Mutating a nanobody against bacterial aspartate ammonia-lyase

Target sequence, possibly a single domain of the enzyme: MPKAISRNKTARGNSAQFFVAGELCRRGHSAVVTLGNTPNTDILCSNEEGTRFVHVQVKTYVPGNRTVTVGIKAEKDFGKNFIWVLAGIPAADSNQPFEYYIVPSALVAENVAESHRLWLADAERLQKSRKDSTVRVIHIPPSTSYNGWSIDAFKNRWDLIDALLANPV

Starting nanobody: QVQLQESGGGLVQAGGSLRLSCAASGNTSSIKSMGWYRQAPGKEREFVAAIDTYDGTYYADSVKGRFTISRDNAKNTVYLQMNSLKPEDTAVYYCASPILNYWGQGTQVTVSS

The two are predicted to dock like this:
């Protein structure tokens, strides 16, 4: 029997990066997918003039998942010009639509850290043992974080990247 | 500990405007971003607007173009300017600091047709 459609994590991640870079180019920007050895940057995006830049980190999930893993580095605010794109890439044989959430680093940093802190504090209140770790997640709508935060307002917000690349007037 | 106090709610006719204020007091040096949320009777609390530490602003689709969030750091106060109000905007409005999981007591906004 031929192998079922593969759940290859590398291929799905590459797919997400190419689709995200493709959308940034379609919007009139210059987007370069890095070679995979550039820390914290999957895509470097610039305006047409090459005078403004946005660093993009892509994290991939399957539509229907409650969370996407982002790691402890997500608690760091990498600055105004650093954007997380959370890409829901369906299996090739799925009817589910692609999903994209465009979330600024500052909001990711503080909400991921607070959600993890509350998660640990809840274990203490419930007298459960939970080991602190480097795992951090973002909840995918309709799921919400422990502090009630939702990324639903950031769905398809490519305009946030457009605004950062716009020349000041 | 941080205390958040909303003000500026009230009754207004459709098409009107209100400005909400959220004053933060106490140990406010750790506050980075602030947001507004609302809850209509019988509904879940929903996000309205947020302002981050870089003065980046974010809005729910239902209020974009009508509402404006702003901040006065000298006063530790965040504002929500609400224009072109609709009956669907009727709710209790809460300000919040997500990093501290603090919520204000809420201010009622009622928009009559």
């Amino acid at each position: 029997m031929p192998k079922a459609i593969s759940r290859n994590k590398t291929a799905r991640g590459n797919s997400a990066q190419f689709f995200v870079a493709g959308e940034l180019c379609r919007r009139g920007h210059s987007a370069v997918v890095t070679l995979g050895n550039t820390p914290n940057t999957d895509i470097l995006c610039s305006n047409e003039e090459g005078t403004r830049f946005v660093h993009v980190q892509v994290k991939t999930y399957v539509p229907g998942n409650r969370t996407v893993t982002v790691g402890i580095k997500a608690e760091k605010d990498f600055g105004k010009n650093f954007i997380w794109v959370l890409a829901g890439i369906p299996a090739a044989d799925s009817n589910q639509p692609f999903e994209y959430y465009i979330v600024p680093s500052a909001l990711v940093a503080e909400n991921v850290a607070e959600s993890h802190r509350l998660w640990l504090a809840d274990a203490e209140r419930l007298q459960k043992s939970r080991k602190d770790s480097t795992v951090r997640v973002i909840h995918i709508p309709p799921s919400t974080s422990y502090n009630g935060w939702s990324i639903d307002a950031f769905k398809n917000r490519w305009d946030l990247i457009d605004a950062l690349l716009a020349n000041p007037v | 500990q941080v205390q958040l106090q909303e003000s500026g709610g009230g009754l207004v006719q459709a098409g009107g405007s209100l400005r909400l204020s959220c004053a933060a007091s106490g140990n406010t040096s750790s506050i980075k971003s602030m947001g507004w949320y609302r809850q209509a009777p019988g509904k879940e609390r929903e996000f309205v607007a947020a302002i981050d530490t870089y003065d980046g602003t974010y809005y729910a689709d239902s209020v974009k173009g009508r509402f404006t969030i702003s901040r006065d750091n000298a006063k530790n106060t965040v504002y929500l300017q609400m224009n072109s109000l609709k009956p669907e905007d009727t709710a209790v409005y809460y300000c919040a600091s997500p990093i501290l999981n603090y919520w204000g007591q809420g201010t009622q906004v009622t928009v009559s047709s």

Numbering runs sequentially along each chain and follows no antibody scheme. Every structure and binding outcome here was predicted computationally, and none was measured.

The site combined a hydrophobic patch (target Pro104, Leu107, Phe154 and Leu160) with charged helix and loop residues. Nanobody Tyr58 lay on the patch, Asp52 against target Leu107, and Tyr54 on the loop around target Asp77. Nanobody Ser33 hydrogen-bonded to target Glu110, which Ile99 also touched. In the framework, Phe47 met target Ala153, and Lys64 sat near the like-charged target Arg157.

The first variant changed tyrosine 54 to glycine in CDR2. The tyrosine had hydrogen-bonded to target Asp77 and rested against it, Gly79, Lys80 and Ala106. The variant was predicted to bind worse than the start. It had no reliable pose, plausibly because glycine left nothing to hold that loop.

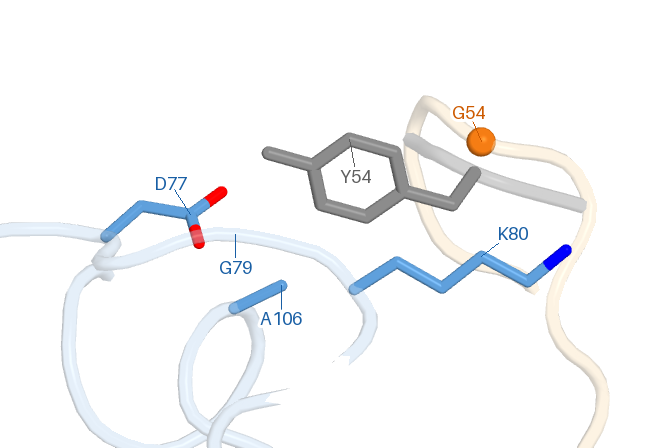
Tyrosine 54 to glycine overlaid on the earlier pose, with the old side chain gray, the new residue orange, and target Asp77, Gly79, Lys80 and Ala106 blue. These views use one predicted model apiece and draw its polar contacts as dashes; the description keeps to bonds found in a majority of the models.

Lysine 32 to leucine replaced a CDR1 residue that grazed target Glu110. This underperformed the start in silico and could not be placed with confidence. Losing a positive charge beside the glutamate may have mattered.

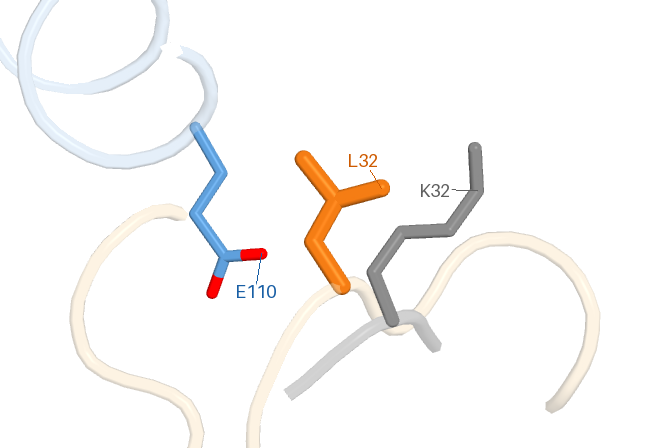
Lysine 32 to leucine overlaid on the earlier pose, beside target Glu110.

Lysine 32 to histidine, again by target Glu110, came with tyrosine 58 to valine, removing the CDR2 ring from the hydrophobic patch. Predicted binding was worse than at the start, and the pose was uncertain. Valine may be too short to span the patch, though either mutation could be responsible.

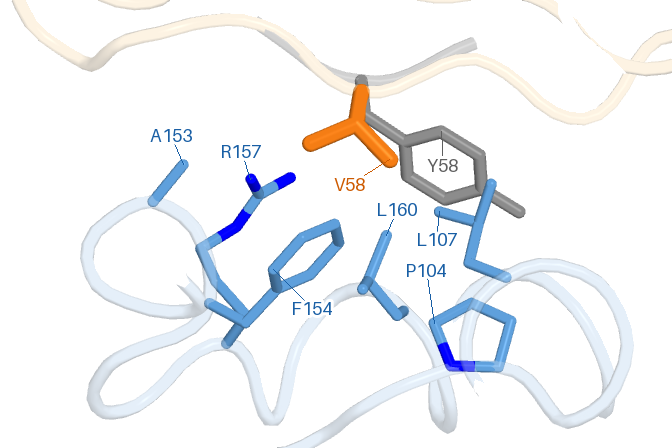
Tyrosine 58 to valine overlaid on the earlier pose, with target Pro104, Leu107, Phe154 and Leu160.

Serine 30 to arginine altered a CDR1 position with no consistent target contact. It outperformed the start by a wide margin in silico and became the running best. Arg30 formed a salt bridge with target Glu114, which apparently outweighed the nearby target Arg117. Elsewhere, nanobody Lys32 settled against target Glu110, Lys64 paired with target Asp159, and Pro98 met target Trp149, suggesting that the new anchor seated the whole interface.

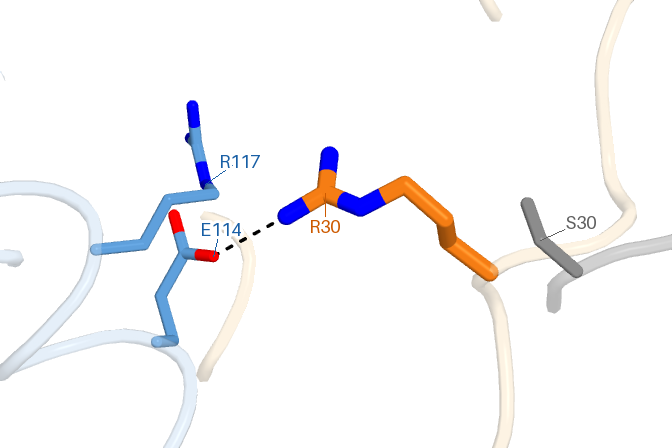
Serine 30 to arginine, with target Glu114 and Arg117.

With Arg30 carried forward, isoleucine 99 to asparagine changed a CDR3 residue that lay against target Glu110, Asn111 and Trp149 and made a backbone hydrogen bond to Asn147. The variant was predicted to bind far worse. Asparagine only skimmed the surface, while nanobody Pro98 lost target Trp149 and Leu100 lost target Glu114. Isoleucine's nonpolar bulk probably held this stretch in place.

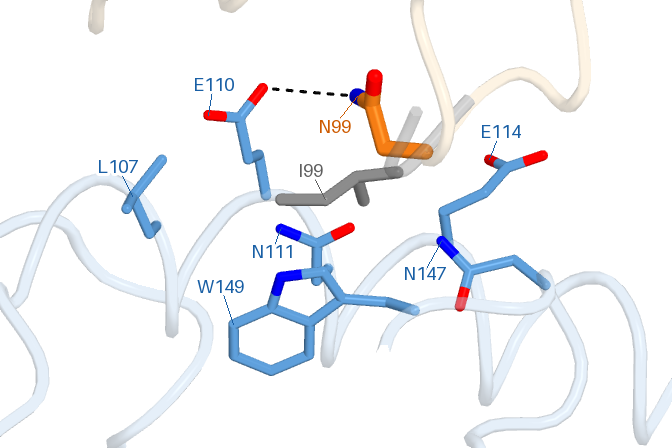
Isoleucine 99 to asparagine, with target Glu110, Asn111, Asn147 and Trp149.

Tyrosine 59 to arginine in CDR2 was paired with serine 97 to threonine in CDR3. The old residues had brushed target Arg157 and Glu110, respectively. The pair underperformed the running best in silico. Arg59 still brushed Arg157, Thr97 had no lasting contact, and nanobody Lys64 lost its salt bridge to target Asp159. The two mutations' effects could not be separated here.

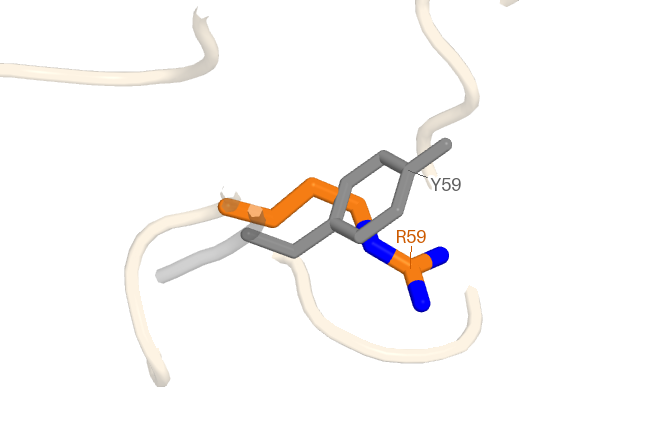
Tyrosine 59 to arginine, with no target residue near enough to draw.

Leucine 100 to tyrosine put a ring where CDR3 leaned on target Glu114. Predicted binding was much worse. Tyr100 found no stable contact, nanobody Pro98 and Ile99 both left target Trp149, and the Lys64 salt bridge disappeared. The larger side chain may not have fitted, displacing the loop.

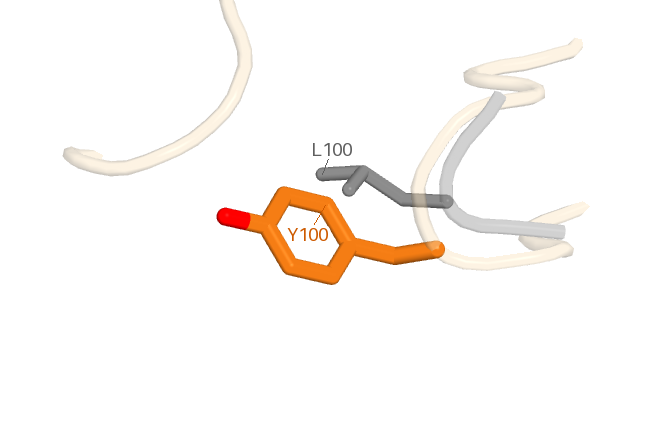
Leucine 100 to tyrosine, with the old binder overlaid on the new pose and no target residue in range.

Another variant combined lysine 32 to histidine with tyrosine 59 to glutamate. The lysine had pressed against target Glu110, and the tyrosine had grazed target Arg157. It underperformed badly in silico. Glu59 gained a backbone hydrogen bond to Arg157, but His32 scarcely reached Glu110. A shorter, mostly neutral histidine is probably a poor substitute for lysine there, though it was never tested alone.

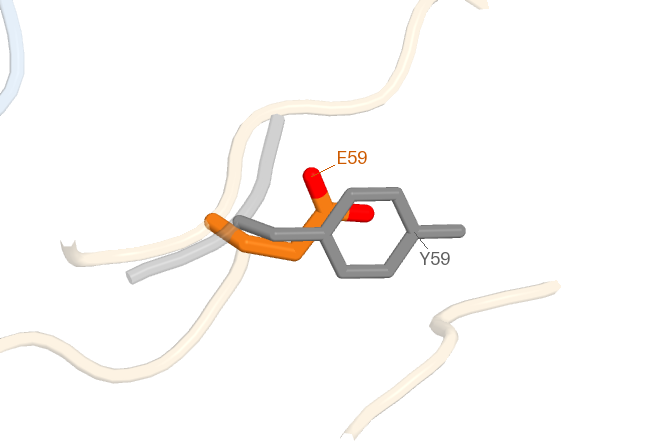
Tyrosine 59 to glutamate, with no target residue close enough to show.

Aspartate 52 to glutamate lengthened a CDR2 residue lightly touching target Pro104 and Leu107, while isoleucine 99 to leucine reshaped the contact with target Glu110, Asn111 and Trp149. Together they were predicted to bind far worse. No dependable pose emerged. Both mutations preserved the chemistry, so shape probably mattered at one or both positions.

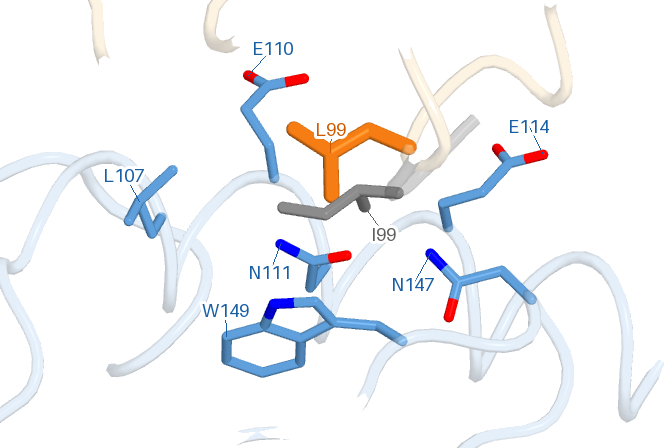
Isoleucine 99 to leucine, with target Leu107, Glu110, Asn111 and Trp149.

Isoleucine 99 to valine trimmed one carbon from that same contact. This variant fell far below the running best in silico. Valine kept only target Glu110, although nanobody Asp52 gained packing against target Leu107. Isoleucine's full length seemed necessary to engage target Asn111 and Trp149.

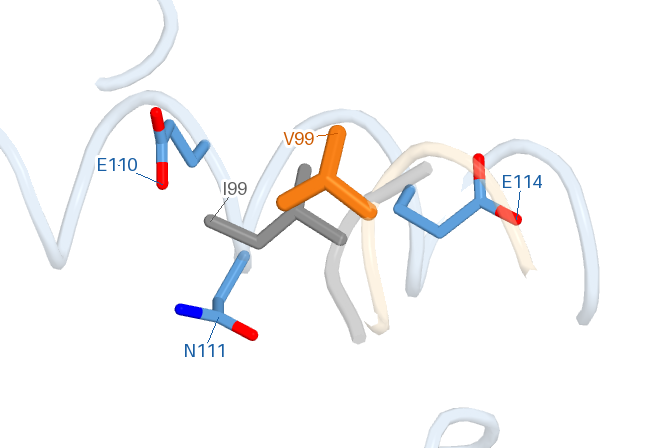
Isoleucine 99 to valine, with the old binder overlaid on the new pose, near target Glu110, Asn111 and Glu114.

Tyrosine 58 to lysine and leucine 100 to methionine changed the residues on the hydrophobic patch and target Glu114, respectively. The prediction was for much worse binding, with no trustworthy placement. A charge on the patch would probably be costly, but the methionine may have contributed.

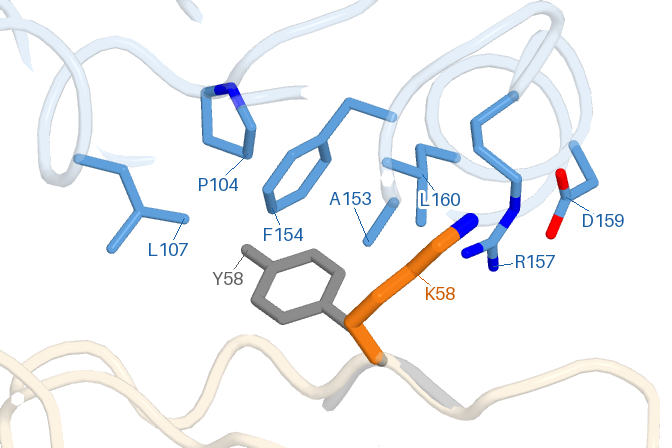
Tyrosine 58 to lysine overlaid on the earlier pose, with target Pro104, Leu107, Phe154 and Leu160.

Tyrosine 54 to glutamate replaced the ring on the target's Asp77 loop, and asparagine 101 to glutamate changed a CDR3 residue just reaching target Asn147. The variant strongly underperformed in silico, and its pose was unresolved. Losing the ring and placing an acid beside Asp77 offered one explanation, without excluding a role for Glu101.

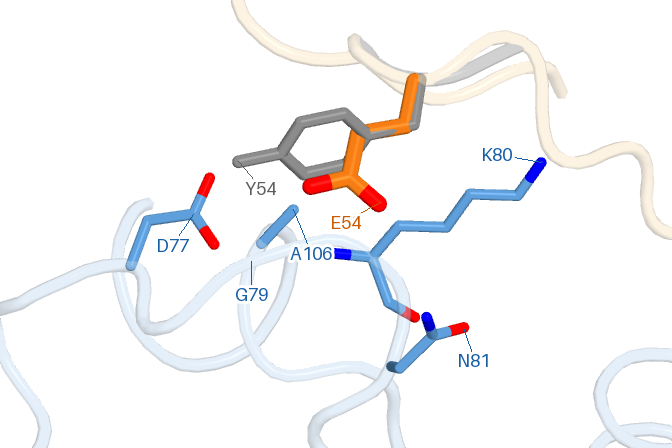
Tyrosine 54 to glutamate overlaid on the earlier pose, with target Asp77, Gly79, Lys80 and Ala106.

Tyrosine 54 to glycine returned alongside tyrosine 59 to phenylalanine, removing the side chain on the Asp77 loop and a hydroxyl from the residue near target Arg157. Binding was predicted to be far worse. No convincing pose was found, as with glycine alone, suggesting that Arg30 could not make up for the missing ring.

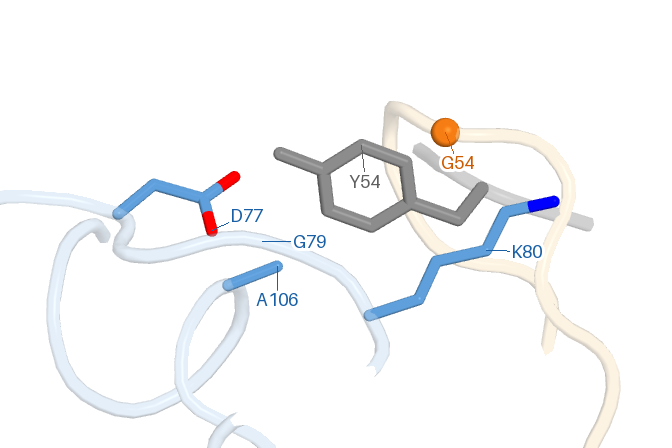
Tyrosine 54 to glycine, with target Asp77, Gly79, Lys80 and Ala106.

Asparagine 101 to glycine removed the side chain from a residue in marginal contact with target Asn147. It outperformed the running best in silico and was carried forward with Arg30. Gly101 touched Asn147 just as lightly, so the contacts did not explain the gain. Glycine may have eased the CDR3 backbone.

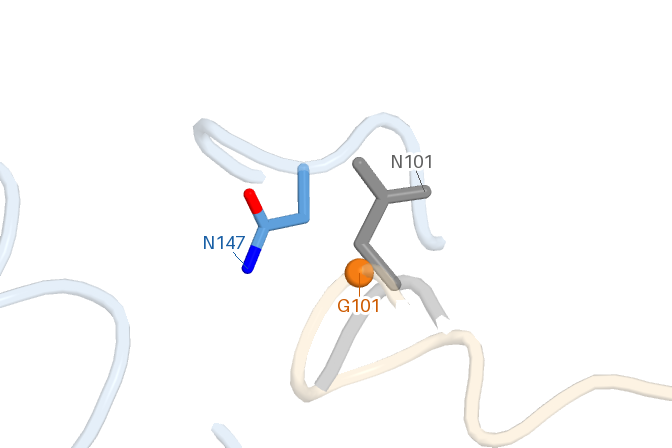
Asparagine 101 to glycine, beside target Asn147.

Threonine 53 to arginine and tyrosine 54 to histidine changed neighbours in CDR2. The threonine had skimmed target Asp77 and Ala106, while the tyrosine lay on the Asp77 loop and Ala106. The pair was predicted to bind better and became the running best. Arg53 formed a salt bridge with Asp77, and His54 kept the hydrogen bond and loop packing but gave up Ala106. Nanobody Asp52 picked up that alanine, Tyr58 renewed its contact with target Leu107, and Lys32 gained a backbone hydrogen bond to target Glu110. Adding a complementary charge while retaining a ring probably helped, though neither mutation was isolated.

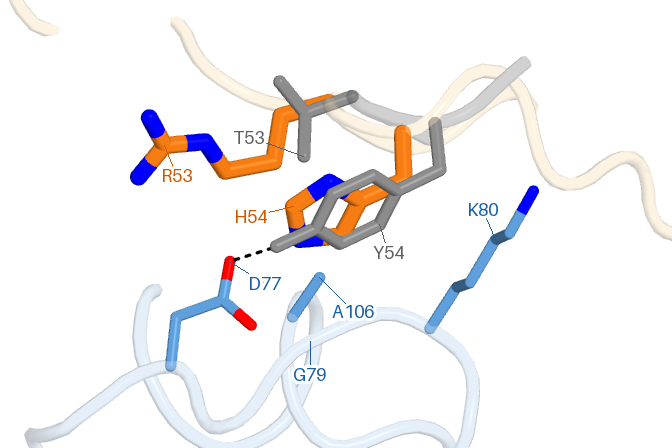
Threonine 53 to arginine and tyrosine 54 to histidine, with target Asp77, Gly79, Lys80 and Ala106.

Tyrosine 59 to arginine was then made alone, where the tyrosine now had a backbone hydrogen bond to target Arg157. Predicted binding was essentially unchanged, and the running best stayed. Arginine kept that bond, which presumably depends little on the side chain. Nanobody Lys64 lost both its salt bridge to target Asp159 and its proximity to Arg157, changes that may have offset each other.

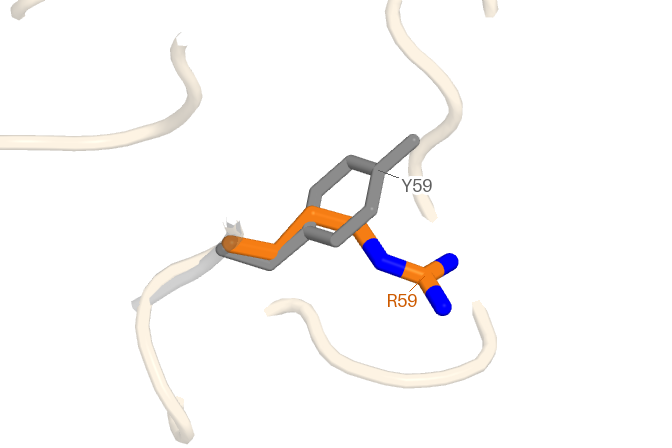
Tyrosine 59 to arginine, with no target residue within drawing distance.

The overall best design carried Arg30, Arg53, His54 and Gly101. It had a confidently modelled interface and was predicted to bind far better than the start.

Final nanobody: QVQLQESGGGLVQAGGSLRLSCAASGNTSRIKSMGWYRQAPGKEREFVAAIDRHDGTYYADSVKGRFTISRDNAKNTVYLQMNSLKPEDTAVYYCASPILGYWGQGTQVTVSS

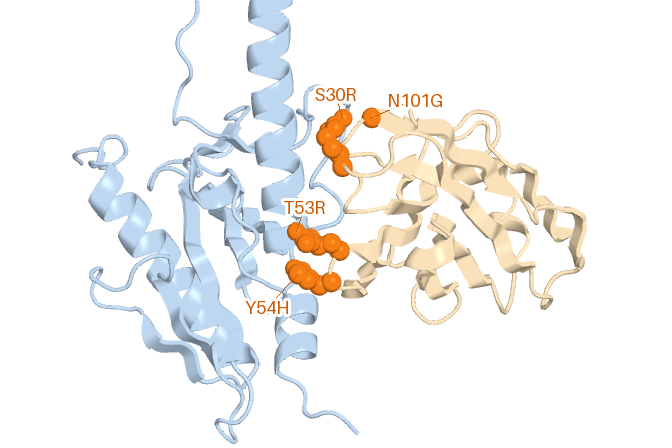
The final complex, with the target pale blue, the nanobody pale orange and the mutated side chains as orange spheres.

For this target, the predictions favored long positive side chains facing its acids: nanobody Arg30 at Glu114 most clearly, then Lys32 at Glu110 and, in combination with His54, Arg53 at Asp77. They favored a hydrogen-bonding ring at nanobody position 54, isoleucine at 99 against target Trp149, and leucine at 100. Tyr58 also seemed worth keeping on the hydrophobic patch, though it was only changed alongside other residues. Glycine suited position 101, and position 59 tolerated arginine. The changes to avoid were stripping the rings from 54 or 58, placing an acid beside target Asp77, replacing Lys32, and reshaping the side chains at 99 and 100, where even isoleucine to valine carried a large predicted cost.